An aspartate on a loop offers a charged handhold in a site otherwise lined largely with prolines, threonines and hydrophobic side chains. The site belongs to the target, a Cytophagia protein containing the C-terminal domain of the microcin J25-processing protein McjB. The binder is a 113-residue nanobody.

Target sequence: MKRLTLTQLKNICLSIRESIELNKSKTNLFKEFPQGCCRDASLIVGIILKKMGAIELVYCRRDFDLHYKSHAWLEYNSFIIDITADQFDTTIPNVIVSRTPIMPFHQKQHEEPLTFSIAGMDAIDLLKDMEIIEGALSPKFSS

Starting binder sequence: DVQLVESGGGLVQPGGSLRLSCAASESIAGIQLLAWYRQGPGEQRELVAVIVLSGKTSYADSVKGRFTISRDNAKNMVYLLMSNLRPEDTAVYYCNRYGEDPWGQGTQVTVSS

All structures and effects on binding described here are computed predictions, not laboratory measurements. Numbering is sequential along each chain and follows no antibody scheme. Each mutant is made from the best binder so far, called the reference, and compared with it.

## Mutant 1: Q32S, K56N

Problem: Binder Gln32, in the CDR1 loop, hydrogen-bonds to the backbone of target Thr91 and rests on target Pro93. Binder Lys56, in CDR2, lies against target Asp89. Are Q32S and K56N together favourable for binding?

Solution: Yes, the prediction is strongly favourable, and this mutant becomes the reference. Ser32 only grazes target Thr91, while Asn56 hydrogen-bonds to target Asp89. The new bond or reduced bulk at 32 may help, but neither mutation can be credited alone.

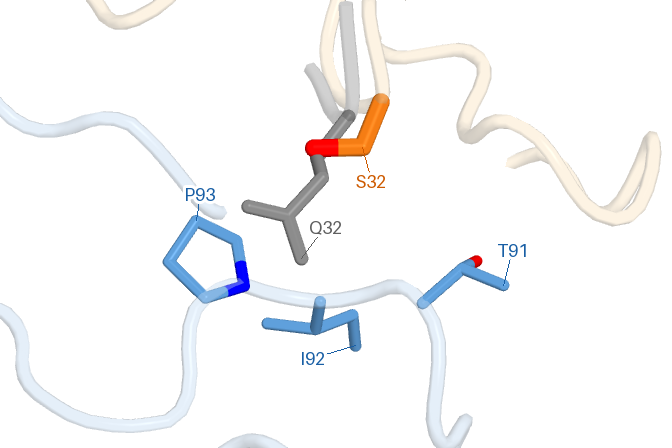
Q32S beside target Thr91, Ile92 and Pro93, with the old side chain gray, the new one orange and target residues blue. Each close-up shows one of several predicted models, with close polar atoms joined by dashes; the text counts only contacts that most of the models share.

## Mutant 2: Y98N

Problem: Binder Tyr98, in CDR3, leans on target Pro93. Report the expected binding outcome of Y98N.

Solution: Likely comparable to the reference, which stays. Asn98 leaves target Pro93 and just brushes target Ile102, suggesting that the tyrosine's contact is dispensable.

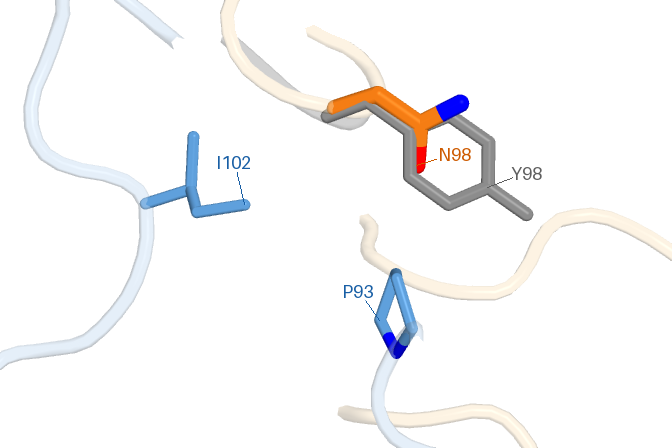
Y98N with target Pro93 and Ile102.

## Mutant 3: L33F

Problem: Binder Leu33, in CDR1, sits against target Pro93 and Ile102. Is L33F a gain, a loss or a wash?

Solution: A large predicted loss. The mutant has no reliable placement on the target, so its contacts cannot be read. The rigid ring may be too bulky for its present surroundings.

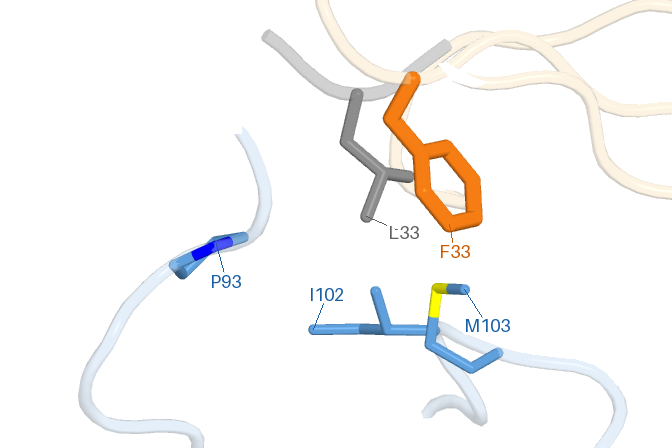
L33F with target Pro93, Ile102 and Met103.

## Mutant 4: I31V, L33F, S58F

Problem: Binder Ile31 has no steady target contact, Leu33 meets target Pro93 and Ile102, and binder Ser58, in CDR2, touches target Pro104. How does the mutant with I31V, L33F and S58F compare with the reference in affinity?

Solution: It is predicted to fall short. Phe33 reaches target Ile92, Pro93, Ile102 and Met103, and binder Phe58 covers target Ile92, Met103 and Pro104. Binder Tyr98 loses target Pro93, hinting that the added bulk disturbs neighbouring packing.

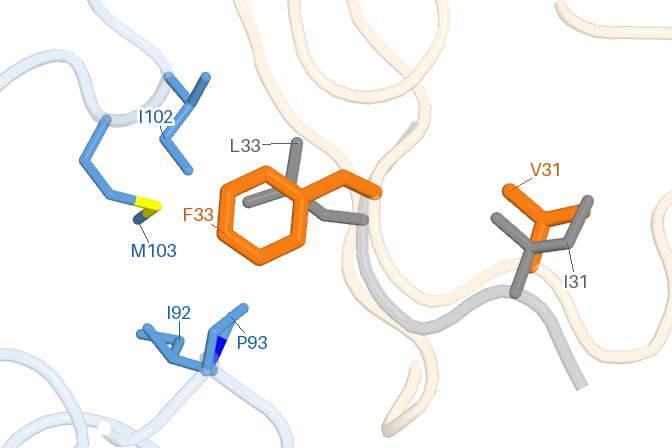
L33F and I31V with target Ile92, Pro93, Ile102 and Met103.

## Mutant 5: N56R

Problem: Binder Asn56 hydrogen-bonds to target Asp89. Is binding worse or better with N56R?

Solution: Far worse, by prediction. Arg56 lies against target Asp89, forms a salt bridge with it and hydrogen-bonds to the backbone of target Phe88. These attractive contacts do not explain the result, though immobilising and dehydrating a long, charged side chain may be costly.

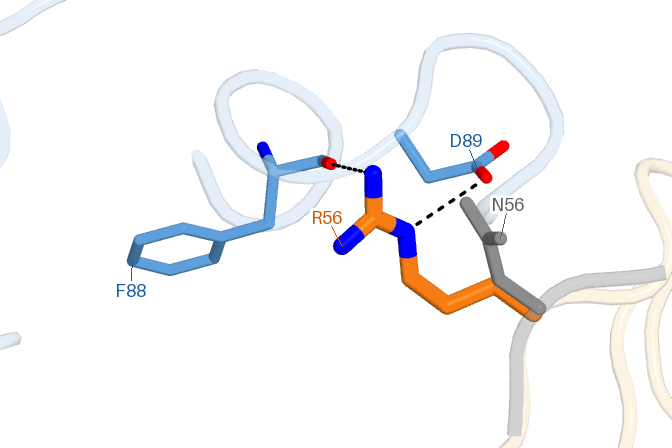
N56R with target Phe88 and Asp89.

## Mutant 6: S58K

Problem: Binder Ser58 touches target Pro104. Is S58K a favourable change for binding?

Solution: No, it is predicted to be strongly unfavourable. Lys58 stretches along target Met103, Pro104 and Phe105, a hydrophobic patch that probably offers its charge little compensation.

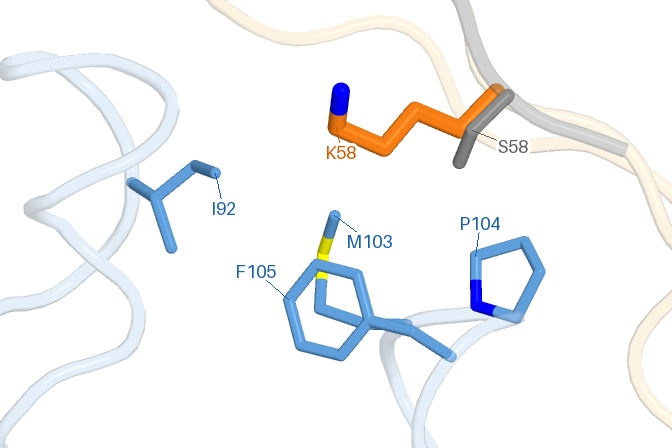
S58K with target Ile92, Met103, Pro104 and Phe105.

## Mutant 7: S32L

Problem: Binder Ser32 makes only glancing contact with target Thr91. Report the expected binding outcome of S32L.

Solution: Likely severely impaired relative to the reference. No dependable binding arrangement emerges. One inference is that a branched, hydrophobic side chain fits poorly where a small polar one suffices.

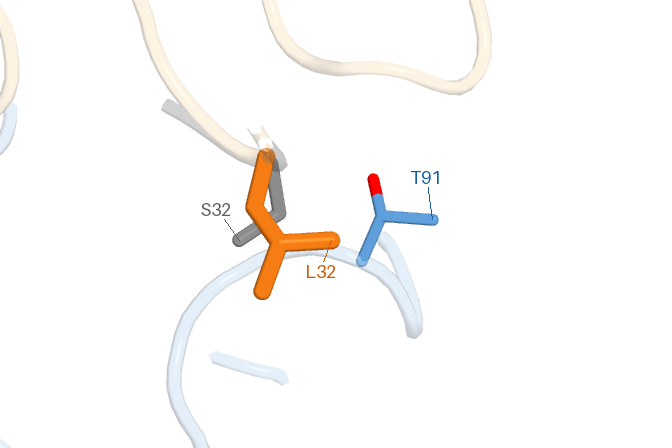
S32L with target Thr91.

## Mutant 8: L33F, S58F

Problem: Binder Leu33 contacts target Pro93 and Ile102, and binder Ser58 contacts target Pro104. L33F with S58F: gain, loss or wash?

Solution: A predicted loss. Phe33 adds target Met103 to the leucine's contacts, and binder Phe58 spreads over target Ile92, Met103, Pro104 and Phe105. However, binder Gly99 loses its backbone hydrogen bond to target Thr100, so accommodating the rings may strain CDR3.

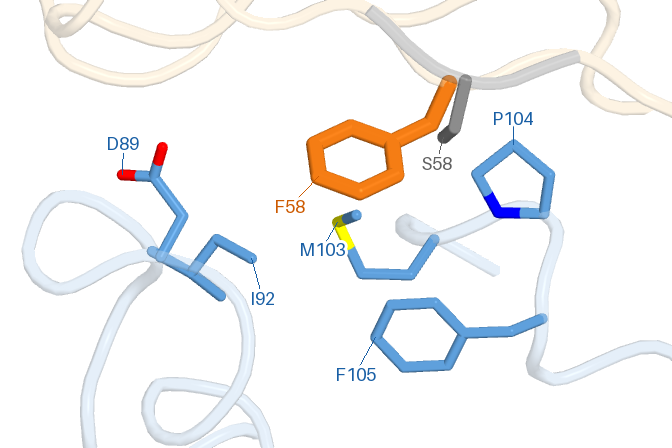
S58F with target Asp89, Ile92, Met103, Pro104 and Phe105.

## Mutant 9: S32R, L33F, L53F

Problem: Binder Ser32 grazes target Thr91, binder Leu53 in CDR2 rests on that same threonine, and binder Leu33 meets target Pro93 and Ile102. How does combining S32R, L33F and L53F compare with the reference?

Solution: Its predicted affinity falls far short, and its position on the target is uncertain. Every mutation adds bulk, so crowding is plausible, but their shares cannot be separated.

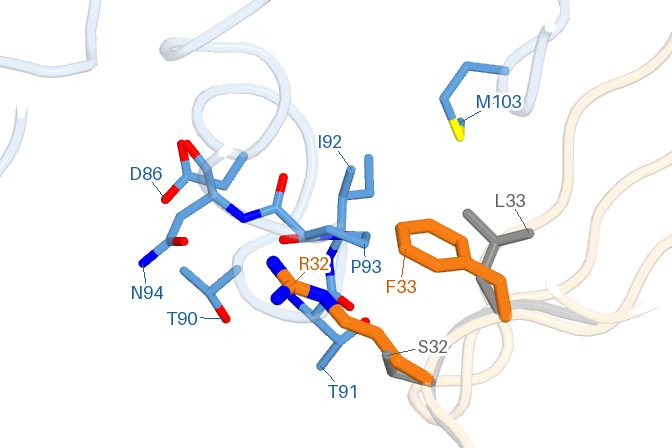
L33F and S32R, laid onto the reference's pose, near target Thr91, Ile92, Pro93 and Met103.

## Mutant 10: I31V, L33F

Problem: Binder Ile31, in CDR1, makes no lasting target contact, while Leu33 touches target Pro93 and Ile102. Is binding worse or better with I31V and L33F?

Solution: Much worse in the prediction, with no trustworthy placement. Trimming residue 31 apparently does not make room for the ring.

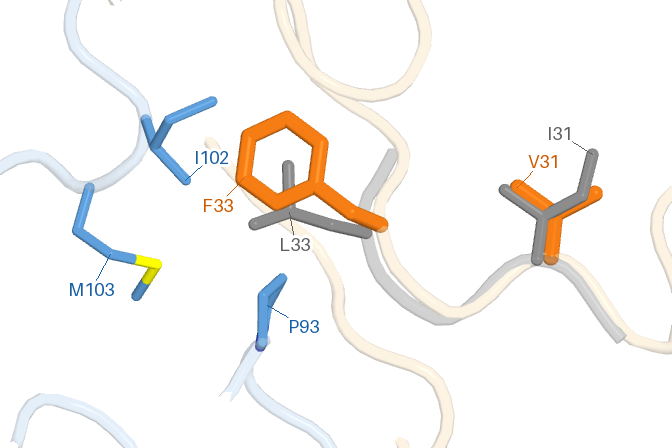
L33F and I31V with target Pro93, Ile102 and Met103.

## Mutant 11: L33F, T57S

Problem: Binder Leu33 lies on target Pro93 and Ile102, and binder Thr57, in CDR2, has no consistent target contact. Is L33F with T57S favourable?

Solution: No, the computed effect is strongly unfavourable, and the binding geometry is unresolved. This resembles L33F alone, suggesting that T57S is not enough to offset it.

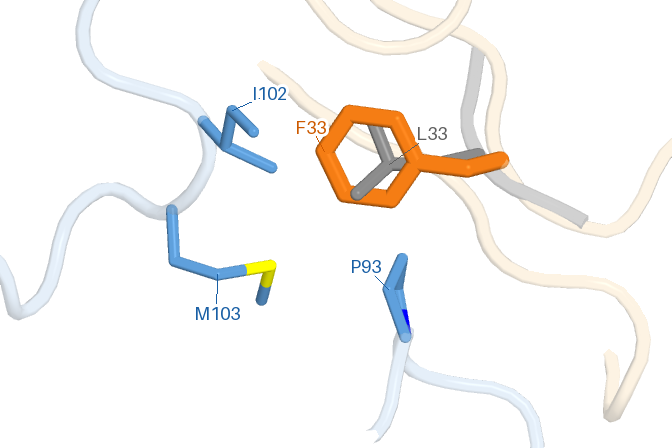
L33F beside target Pro93, Ile102 and Met103.

## Mutant 12: V52W, L53R, S54L

Problem: Binder Val52 skims target Asp89, Thr91 and Ile92. Binder Leu53 and Ser54 rest on target Thr91, and the serine hydrogen-bonds to target Asp89 and, through its backbone, to that threonine. Report the expected outcome of V52W, L53R and S54L together.

Solution: Binding is likely greatly impaired. No convincing complex is modelled. Removing the serine hydroxyl while enlarging these side chains probably spoils the close fit of CDR2.

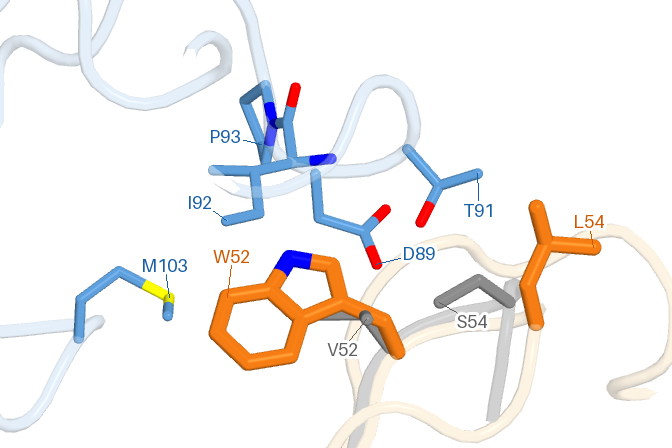
V52W and S54L, laid onto the reference's pose, near target Asp89, Thr91 and Ile92.

## Mutant 13: Y98M

Problem: Binder Tyr98 rests on target Pro93. Is Y98M a gain, a loss or a wash?

Solution: A predicted wash, so the reference stays. Met98 keeps the proline contact, binder Ser32 gains target Pro93, and binder Leu33 gains target Met103. Position 98 again seems not to need an aromatic ring.

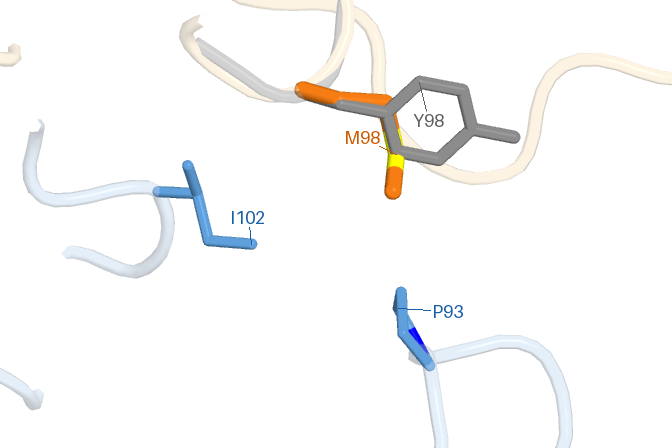
Y98M with target Pro93 and Ile102.

## Mutant 14: S58F

Problem: Binder Ser58 touches target Pro104. How does S58F alone compare with the reference in affinity?

Solution: It is predicted to outperform the reference and replaces it. Phe58 lies across target Ile92, Met103, Pro104 and Phe105. Lysine reaches much the same patch and fares badly, so the benefit probably comes from covering it with an uncharged, hydrophobic ring.

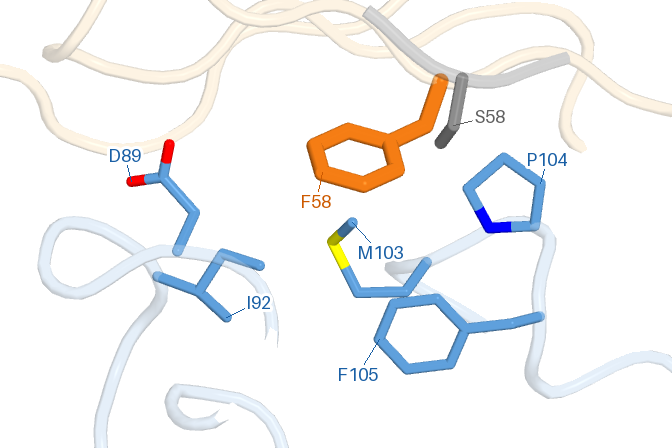
S58F beside target Asp89, Ile92, Met103, Pro104 and Phe105.

## Mutant 15: A29S

Problem: Binder Ala29, in CDR1, has no steady target contact. Is binding worse or better with A29S?

Solution: Neither; predicted binding is about the same, and the mutation is not kept. Ser29 also stays off the target, presumably leaving its hydroxyl nothing to contribute.

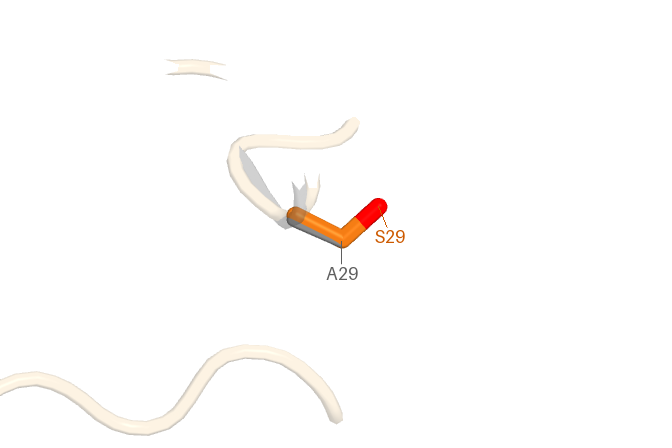
A29S, with no target residue close enough to draw.

## Mutant 16: T57S

Problem: Binder Thr57 makes no lasting target contact. Is T57S alone favourable for binding?

Solution: It is predicted to be neutral, and the reference stays. Ser57 likewise finds no target partner. Binder Val50 loses contact with target Met103, apparently at little cost.

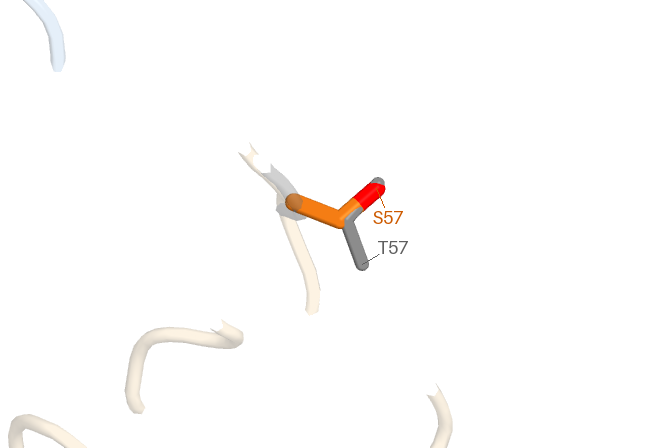
T57S, with no target residue near enough to show.

## Mutant 17: L33F, T57S, Y98N

Problem: In the reference, which now carries Phe58, binder Leu33 touches target Pro93, Ile102 and Met103. Binder Thr57 has no steady contact, and Tyr98 leans on target Pro93. Report the expected outcome of L33F, T57S and Y98N together.

Solution: Binding is likely improved, and this mutant becomes the reference. Phe33 nestles among target Ile92, Pro93, Ile96, Ile102 and Met103. Binder Asn98 brushes target Ser98 and Ile102, while binder Ser57 stays clear.

Elsewhere, binder Ser32 gains target Pro93, binder Val52 settles on target Ile92, and the backbone of binder Leu47 hydrogen-bonds to target Gln107. Binder Phe58 gives up target Ile92 and Phe105.

Every earlier L33F mutant retains Tyr98 and loses ground, even with Phe58. The smaller Asn98 may therefore make room for the ring, although no mutant separates its role here from that of T57S.

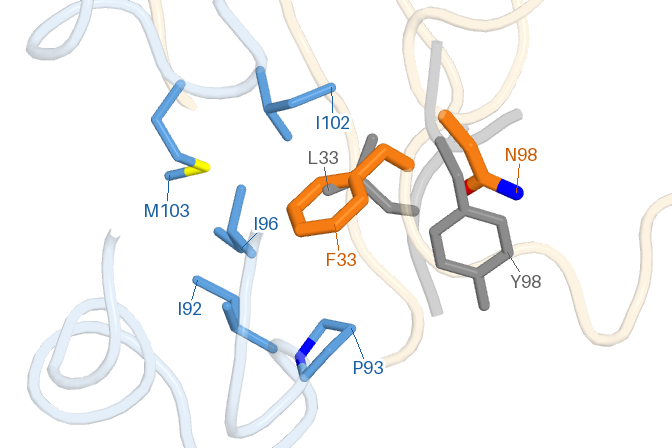
L33F and Y98N with target Ile92, Pro93, Ile96, Ile102 and Met103.

## Mutant 18: N56H, F58M, N98Y

Problem: Binder Asn56 hydrogen-bonds to target Asp89, binder Phe58 covers target Met103 and Pro104, and binder Asn98 grazes target Ser98 and Ile102. N56H, F58M and N98Y together: gain, loss or wash?

Solution: A large predicted loss. His56 only skims target Asp89, binder Met58 contacts target Met103, Pro104 and Phe105, and binder Tyr98 scarcely reaches target Pro93 and Ile102. Binder Ser32, Phe33 and Val52 lose target Pro93, Ile96 and Ile92, respectively. The missing hydrogen bond and renewed crowding around binder Phe33 could both contribute.

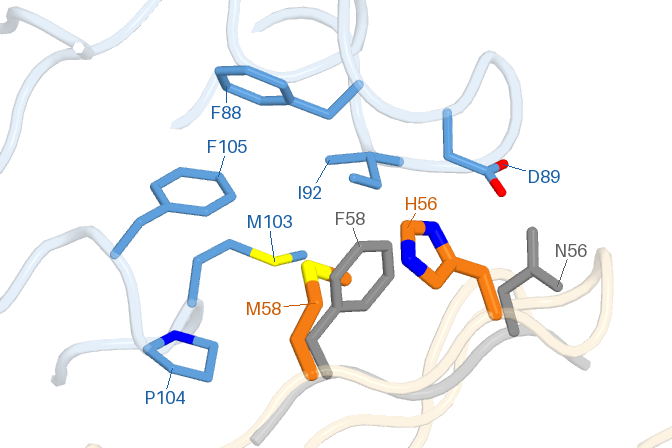
F58M and N56H near target Phe88, Asp89, Met103, Pro104 and Phe105.

## What the target wants

The best design overall is mutant 17, which carries Q32S, L33F, K56N, T57S, S58F and Y98N. It is predicted to bind far better than the starting design, and its interface is modelled with confidence.

Final binder sequence: DVQLVESGGGLVQPGGSLRLSCAASESIAGISFLAWYRQGPGEQRELVAVIVLSGNSFYADSVKGRFTISRDNAKNMVYLLMSNLRPEDTAVYYCNRNGEDPWGQGTQVTVSS

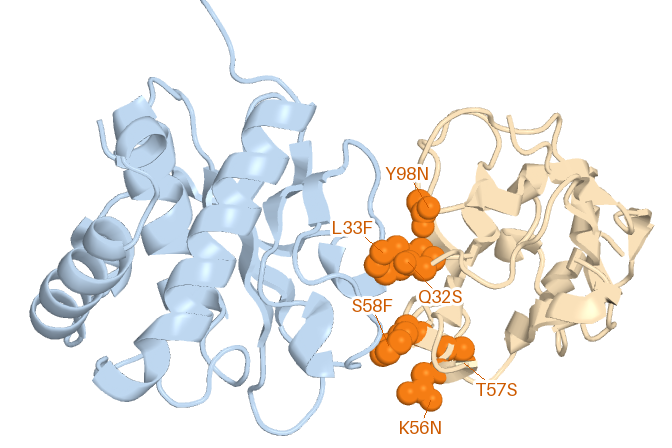
The whole final complex, with the target pale blue, the binder pale orange and side chains that differ from the start as orange spheres.

Around target Asp89 and Thr91, the predictions favour compact polar side chains: binder Ser54 and Asn56 to hydrogen-bond with the aspartate, and a small serine at binder position 32. Over the hydrophobic surface, they favour binder Phe58 on target Met103 and Pro104, and binder Phe33 among target Ile92, Pro93, Ile96, Ile102 and Met103. Phe33 succeeds only alongside binder Ser57, Phe58 and Asn98; in the other settings tried, the leucine-bearing reference does better.

Unmutated positions complete the modelled interface. Binder Tyr37, Leu47, Val50, Gly99 and Trp103 hold the target stretch from Thr100 to Pro104, and binder Asp61 forms a salt bridge with target Arg62.

In the binder, the predictions argue against arginine at 56, lysine at 58, leucine at 32, enlarging positions 52 to 54 together, and pairing Phe33 with Tyr98.